A nanobody against the Pam3 baseplate plug gp18 domain

The chemical problem at this site is to cover aromatic and aliphatic side chains that are interspersed with acidic ones, on a surface made of both strands and loops. A binder has to bury nonpolar groups while leaving the nearby carboxylates and backbone amides with water or a suitable partner. The target is a cyanophage baseplate Pam3 plug gp18 domain-containing protein from Salibacterium, possibly a single domain of it, and the binder is a 118-residue nanobody. Every structure and effect described here comes from prediction, and no binding was measured.

Target sequence: MAYLPFFRDQVPFSYEIELAGATFELEYHYNSKHDYYTVDLRRNGEILAAGQKIVYGKPLFDDYVNEDFPEVTIVPRDPSGNNTEVNRETLGQTVFLMIEDGEGDA

Starting nanobody: EVQLQASGGGLVQPGGSLRLSCAASGIIFSKTTMSWYRQAPGKQREVVATIFRNGQPLYQDSVEGRFTISRDMAKNTVYLQMNSLKPEDTAVYFCNALDLRYGVNDYWGQGTQVTVSS

This is the structural model for those sequences.
């Protein structure tokens, strides 16, 4: 079971990663007023999505229908099923950015 | 076939140092994200340090300044230099390789026990 590494106390931080054969940059930020994290997605220096809120059970970038986006499913989930929120107490601790292989994952 | 072998654990006094090694075969370091994780008894496994494919390191806040992740591309080996060890660092340490170029390829080594005991 694979997930992206997340360093909650190092936010904001970014890294490059290959997803489905293409290189992307993920950049994470924290909104202290409302206790949530966001992610920006770049490809070749260009922003594809900015300020995308990381929401429990919602695949990252799932509102986009664009071939420039990574063909991979990344979903914030708690493998134990005990937590259903993404905030500074959970992300990277009990809730992880899970990478799901295959489109028909049900 | 990817194989990861972690070693270098042991018993050490508080304030001591250890160097963990993770020998990898079947992976291309310039295309792979390498991490060290640890799991203490009764706790979930947590990421300690990551070295991204471009050589950029990131650390859990509790180990930053004390631990250093590095790699030797010629030996296909990732290291974790652990200095100023504390009892709270006691755990089984695991190395991980993540390659997402073509599907989801998530590889784990066997753990190596680190015990920091006064």
């Amino acid at each position: 079971m694979a997930y992206l590494p997340f360093f909650r106390d190092q936010v904001p931080f970014s890294y490059e990663i290959e997803l489905a054969g293409a290189t992307f940059e993920l950049e994470y930020h924290y909104n202290s007023k409302h206790d949530y994290y966001t992610v920006d997605l770049r490809r070749n220096g260009e922003i594809l999505a900015a300020g995308q809120k990381i929401v429990y059970g919602k695949p990252l970038f799932d509102d986009y229908v664009n071939e420039d986006f990574p063909e991979v499913t990344i979903v914030p989930r708690d493998p134990s099923g005990n937590n259903t929120e993404v905030n500074r107490e959970t992300l990277g601790q009990t809730v992880f950015l899970m990478i799901e292989d295959g489109e028909g994952d049900a | 076939e990817v194989q990861l072998q972690a070693s270098g654990g042991g018993l050490v006094q508080p304030g001591g140092s250890l160097r963990l090694s993770c020998a990898a075969s079947g992976i291309i370091f310039s295309k792979t994200t390498m991490s060290w994780y640890r799991q203490a008894p009764g706790k979930q496994r947590e990421v300690v340090a990551t070295i991204f494919r471009n050589g950029q390191p990131l650390y859990q806040d509790s180990v930053e300044g004390r631990f250093t992740i590095s790699r030797d591309m010629a030996k296909n080996t990732v290291y974790l230099q652990m200095n100023s060890l504390k009892p709270e660092d006691t755990a089984v340490y695991f190395c991980n390789a993540l390659d997402l170029r073509y599907g989801v390829n998530d590889y784990w080594g066997q753990g190596t026990q680190v015990t920091v005991s006064s």

Numbering is sequential along each chain and follows no antibody scheme. In the starting model, the nanobody's framework and CDR2 cover target Y3, P5, F7, F13 and Y15, while CDR3 lies against target I17, L19 and I99. Replacements are always in the nanobody, and each variant is compared with the parent sequence, meaning the best design up to that point.

Q56F + L98I, in CDR2 and CDR3 respectively, is predicted to weaken binding greatly. In the parent sequence, Q56 hydrogen bonds to the backbone of target S14 and L98 rests on target I99. Phenylalanine has no side-chain donor or acceptor, and isoleucine moves the branch closer to the backbone. Either could matter, but the variant cannot be placed reliably on the target.

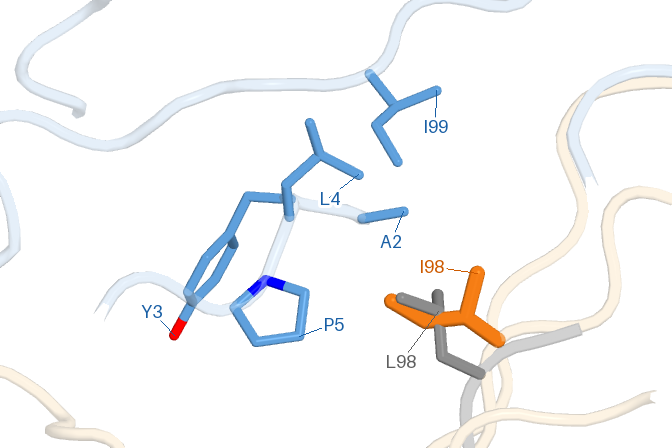
L98I near target Y3, P5 and I99, with the old side chain gray, the new one orange and target residues blue, as in all close-ups. The close-ups each come from a single predicted structure, whose polar contacts are dashed; some don't hold up in repeat predictions, and the text doesn't count them.

With L100R in CDR3, predicted affinity falls sharply. L100 sits among target I17, L19 and I99, and its backbone hydrogen bonds with that of target A20. No dependable complex emerges with arginine. The likely difficulty is putting a long, charged side chain into an aliphatic patch, which the acidic residues nearby evidently do not make up for.

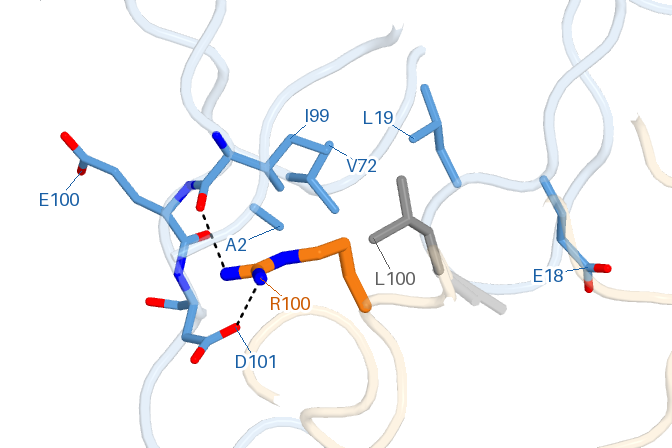
L100R with target E18, L19, I99 and E100.

T32A in CDR1 is expected to help, and it is carried forward. Neither threonine nor alanine keeps a steady contact with the target. Elsewhere, nanobody Q56 settles against target Y15 and nanobody R53 loses its hydrogen bond to target T23. An indirect effect on the loops is possible, but the contacts do not explain the gain.

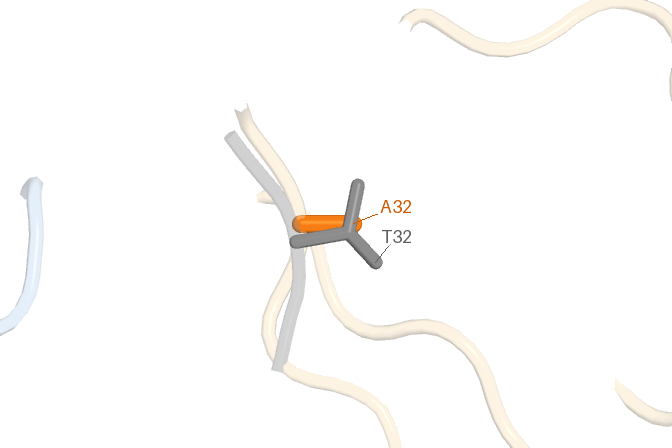
T32A, with no target residue near enough to be drawn.

For F52M + V104W, the predicted effect is strongly negative. F52 in CDR2 lies against target P5 and Y15, and V104 in CDR3 against target I99. Methionine gives up a flat ring suited to proline and tyrosine, while tryptophan needs much more room than valine. The variant has no well-defined binding mode, and the two costs cannot be separated.

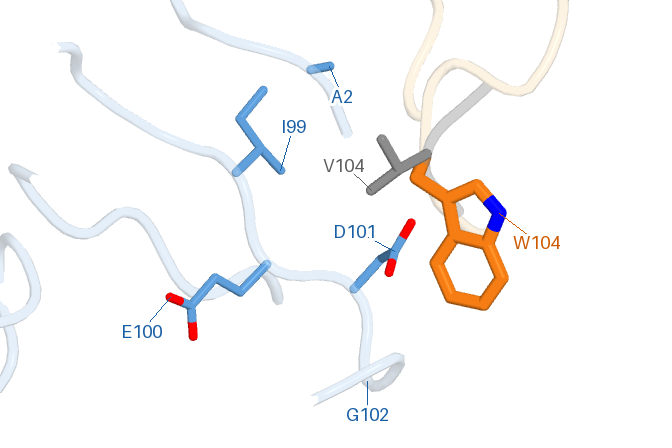
V104W beside target A2, I99, E100 and D101.

R53K + D106S is predicted to strengthen binding, and both replacements join the parent sequence. In CDR2, lysine keeps the salt bridge that arginine makes with target E18, though not its packing. In CDR3, serine keeps the aspartate's contact with target A2 and adds a hydrogen bond to the backbone of target M1. Nanobody W108 also engages that backbone and target Y3, and L98 comes back against target I99. A small, neutral hydroxyl may let this edge sit more closely on an acidic target, although the gain belongs to the pair.

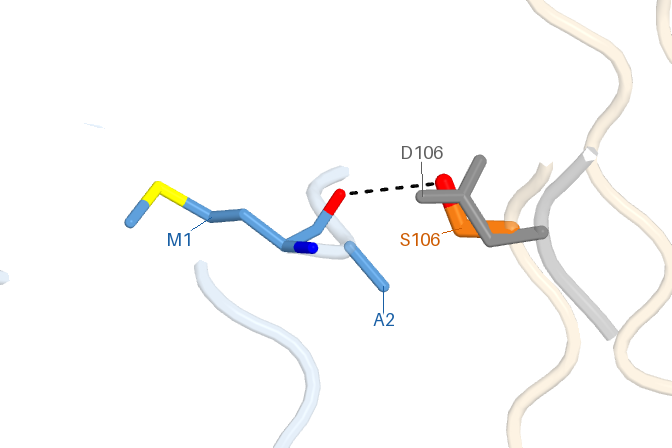
D106S next to target M1 and A2.

F52H + S106N is expected to hurt badly. The parent's F52 covers target P5 and Y15, and S106 bonds to the target M1 backbone; the variant yields no trustworthy pose. Histidine keeps a ring but makes it smaller and more polar, and asparagine may be too long to reproduce the serine's geometry.

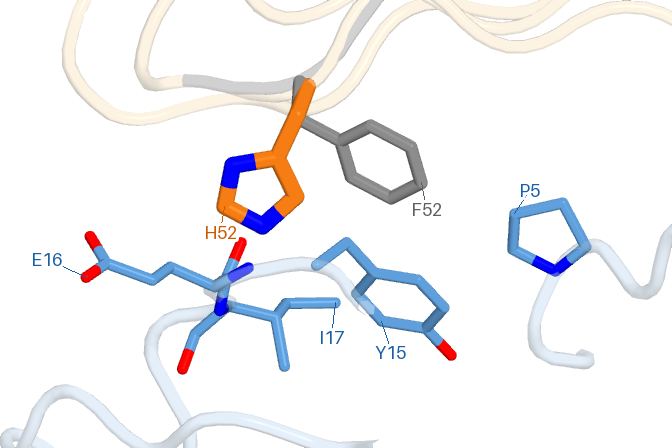
F52H near target P5, Y15 and I17, with the variant laid onto the earlier design's pose.

T50S + Y59I, both in CDR2, leaves predicted affinity about level, so the parent sequence stays. Serine still touches target F7 but, lacking threonine's methyl group, no longer packs on target P5. Position 59 bonds to target Q10 through its own backbone, which isoleucine does just as tyrosine did. Nanobody K53 picks up a hydrogen bond to target T23.

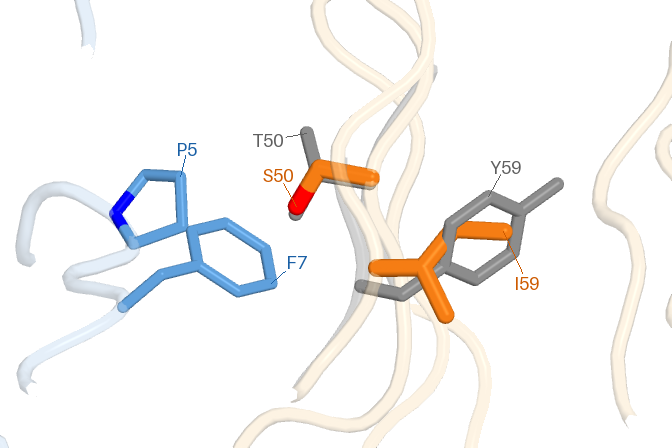
T50S and Y59I, shown with target P5 and F7.

Predicted affinity falls steeply with L98I + S106R, both in CDR3. Position 98 shifts its contact from target I99 to I17, and arginine only grazes target M1 and A2, without the serine's hydrogen bond. Nanobody R101 also loses its packing on target E18 and its backbone bond with target G21, suggesting that the loop is disturbed more widely. The bond from K53 to target T23 appears again without rescuing the variant.

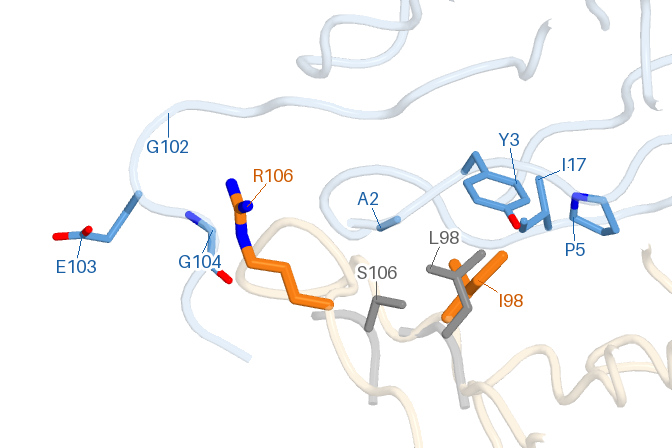
L98I and S106R among target A2, Y3, P5 and I17.

Y59E + R101L is predicted to weaken binding by a wide margin. Yet E59 keeps the backbone bond to target Q10, and L101 in CDR3 keeps both the packing on target E18 and the backbone bond with G21. Nanobody W108 loses its bond to target M1, while K53 gains the one to T23. These changes seem too small to explain the drop. Charge may contribute, since both replacements make the nanobody more negative against an acidic partner.

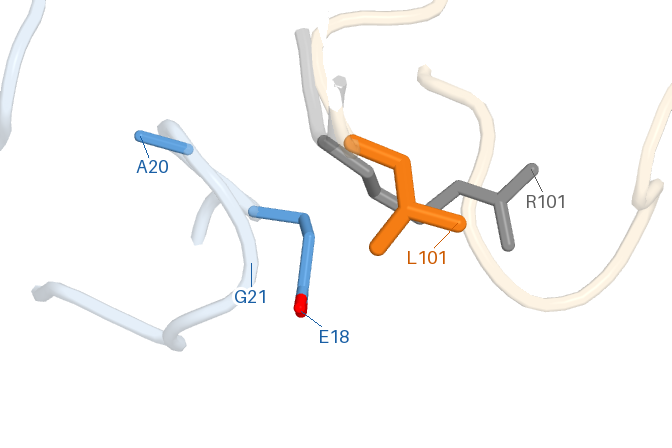
R101L alongside target E18, A20 and G21.

The predicted effect of T33R + S106A is severely negative. T33 in CDR1 only brushes target I17, so arginine may bring bulk and charge into a tight, nonpolar space. Alanine removes the hydroxyl from a residue that bonds to the target M1 backbone. With no reliable complex to inspect, either explanation remains possible.

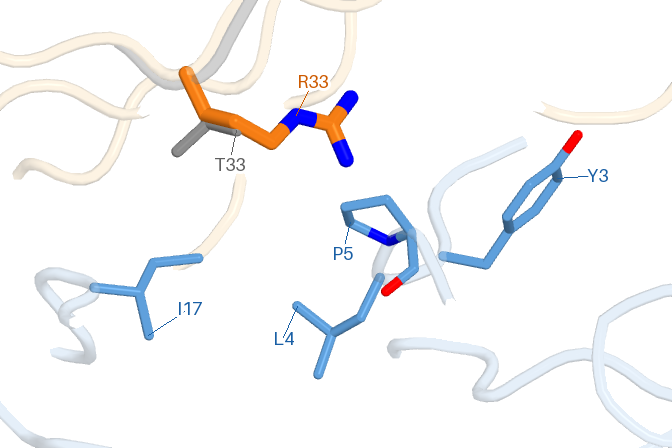
T33R near target Y3, L4, P5 and I17, with the variant superimposed on the earlier design's pose.

T50D + L100V is expected to hurt considerably. The parent's T50 packs on target P5 and F7, while L100 touches target L19 and I99 and bonds with the A20 backbone. The variant docks differently, with D50 forming a salt bridge to target R77 and V100 against target K58. A carboxylate and a shorter aliphatic side chain probably suit the original patches poorly, and the new salt bridge does not compensate.

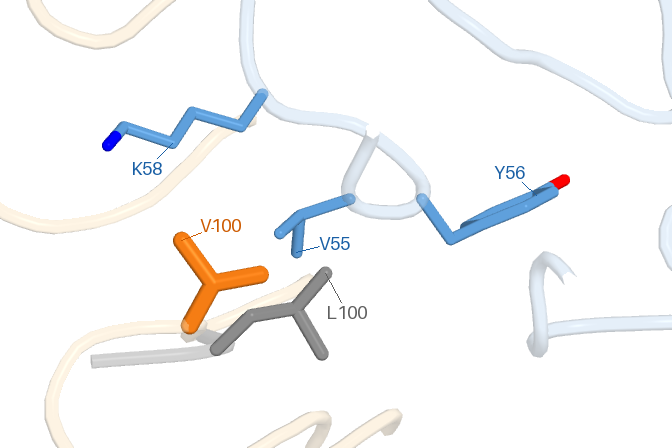
L100V near target V55, Y56 and K58, with the old binder laid onto the new pose.

With L58Y + R101Y, predicted affinity falls a long way. L58 in CDR2 fits against target F7 and F13, where tyrosine may be too bulky. R101 lies along target E18 and bonds with the G21 backbone, and tyrosine removes its positive charge. The model settles on no convincing arrangement, so neither idea can be checked.

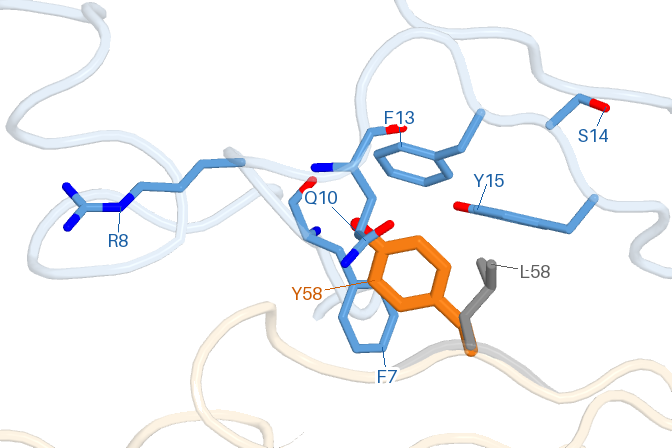
L58Y near target F7, F13 and Y15, with the variant placed on the earlier design's pose.

S106G is predicted to weaken binding. Glycine loses the hydrogen bond to the target M1 backbone and retains only a faint contact with A2, although K53 again reaches target T23. As a single replacement, this is direct evidence that serine is useful here, probably through its hydroxyl and perhaps also by making the loop less flexible than glycine does.

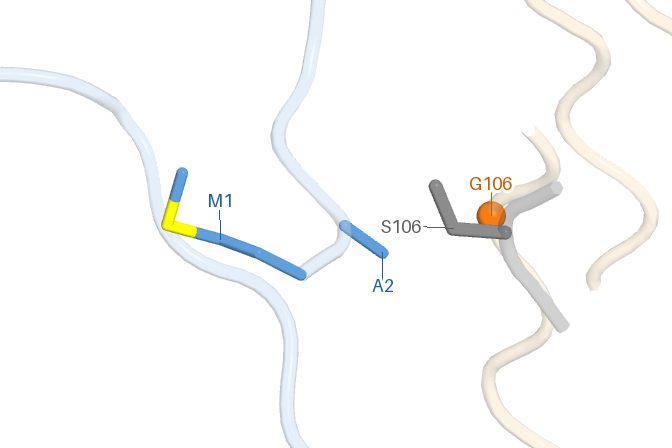
S106G beside target M1 and A2.

L98F + L100I has a large negative predicted effect. Both parent leucines contact target I99, and L100 also reaches target L19 and the A20 backbone. The replacements stay hydrophobic, yet no credible pose results. This suggests that shape matters in this part of CDR3, whether the trouble is the larger ring, the earlier branch or both.

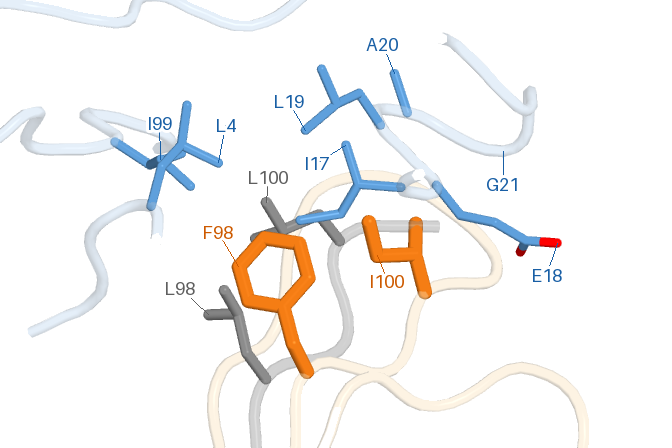
L100I and L98F with target L4, I17, L19 and I99.

Y59K + L98G is expected to hurt greatly, and the variant's position on the target is uncertain. Lysine could in principle keep the backbone bond that Y59 makes to target Q10. Glycine, however, removes the side chain that rests on target I99 and may loosen CDR3. That makes it the likelier cause, though it is not tested alone.

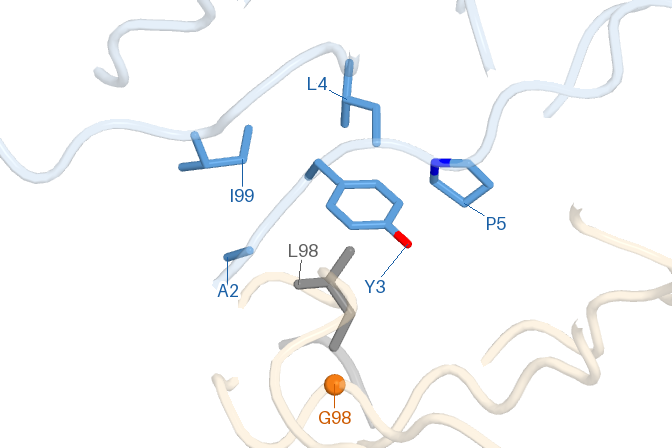
L98G near target Y3, L4, P5 and I99.

For F29V + L58I, predicted affinity rises, and the variant becomes the parent sequence. Position 29 in CDR1 has no steady target contact before or after. I58 keeps the leucine's packing on target F7 and F13 and adds Y15, plausibly a closer fit to this aromatic cluster. CDR3 shifts as well: L100 trades target L19 for I17, L98 leaves target I99, and R101 loses its backbone bond with target G21. Either replacement could be responsible for the gain.

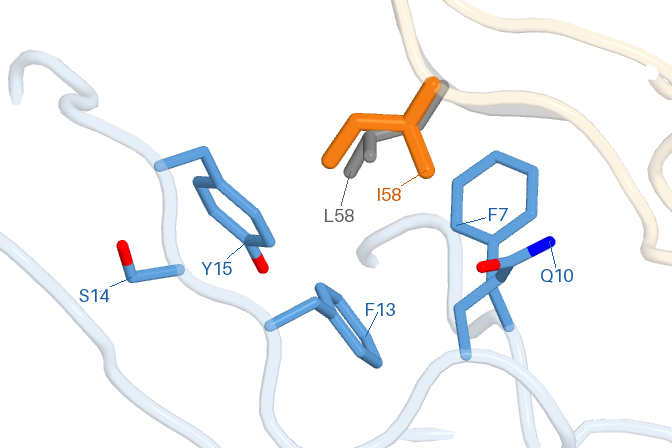
L58I with target F7, F13 and Y15.

Q56F, now on its own, is predicted to weaken binding. Glutamine bonds to the target S14 backbone and lies against Y15, whereas phenylalanine hardly reaches S14, and nanobody I58 loses its contact with Y15 too. Hydrogen bonds from nanobody Q44 to target D78 and from W108 to the target M1 backbone do not offset this. The exposed strand backbone appears to favor a polar partner over another ring.

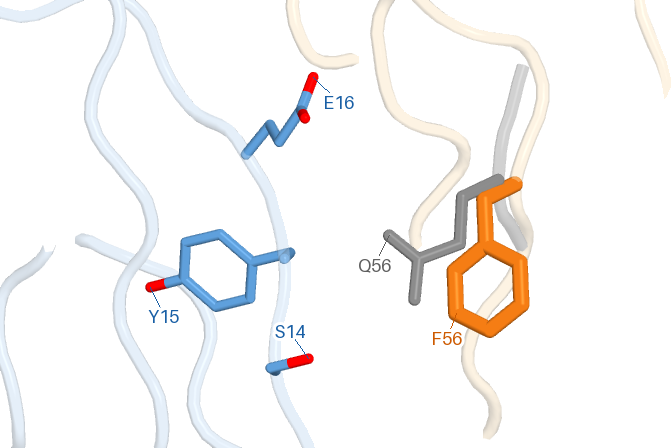
Q56F along target S14, Y15 and E16.

The predicted effect of I58D + R101K is heavily negative, with no stable placement found. R101 by now only skims target E18, and lysine preserves its charge. Aspartate, by contrast, puts a carboxylate where I58 packs on target F7, F13 and Y15. The cost of burying that charge is the more probable explanation, though the pairing leaves it unproven.

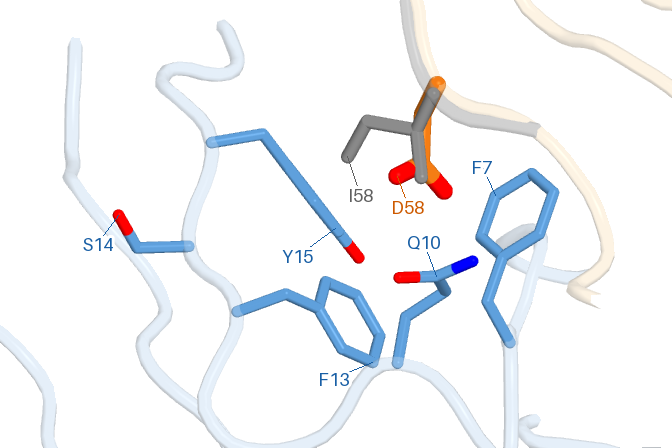
I58D near target F7, F13 and Y15, with the variant overlaid on the earlier design's pose.

The best design overall carries F29V + T32A + R53K + L58I + D106S. Its interface is modelled with confidence, and it is predicted to bind much more strongly than the starting nanobody.

Final nanobody: EVQLQASGGGLVQPGGSLRLSCAASGIIVSKATMSWYRQAPGKQREVVATIFKNGQPIYQDSVEGRFTISRDMAKNTVYLQMNSLKPEDTAVYFCNALDLRYGVNSYWGQGTQVTVSS

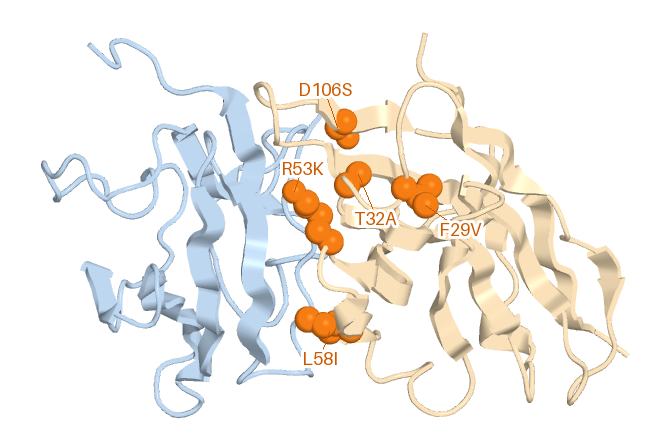
The whole final complex, with the target pale blue, the nanobody pale orange and side chains that differ from the start as orange spheres.

The predictions favor close-fitting, uncharged side chains over the target's nonpolar patches. Nanobody V47, T50, F52 and I58 cover target P5, F7, F13 and Y15, with Y37 and W108 on target Y3. L100 lies between target I17 and I99, and the compact V104 sits against target I99 to D101. Leucine also remains the preferred residue at nanobody position 98, although it has no steady target contact in the final model.

Around these patches, the favored polar groups have specific partners: nanobody Q56 for the target S14 backbone, the small S106 for the target M1 backbone, K53 for target E18, and E64 and the backbone of position 59 for target Q10. Single replacements argue against arginine at nanobody position 100, phenylalanine at 56 and glycine at 106. Paired replacements suggest, less firmly, avoiding acids at 50, 58 and 59, loss of the phenyl ring at 52, extra bulk at 33, 58, 104 and 106, and changes to the shape of the CDR3 leucines.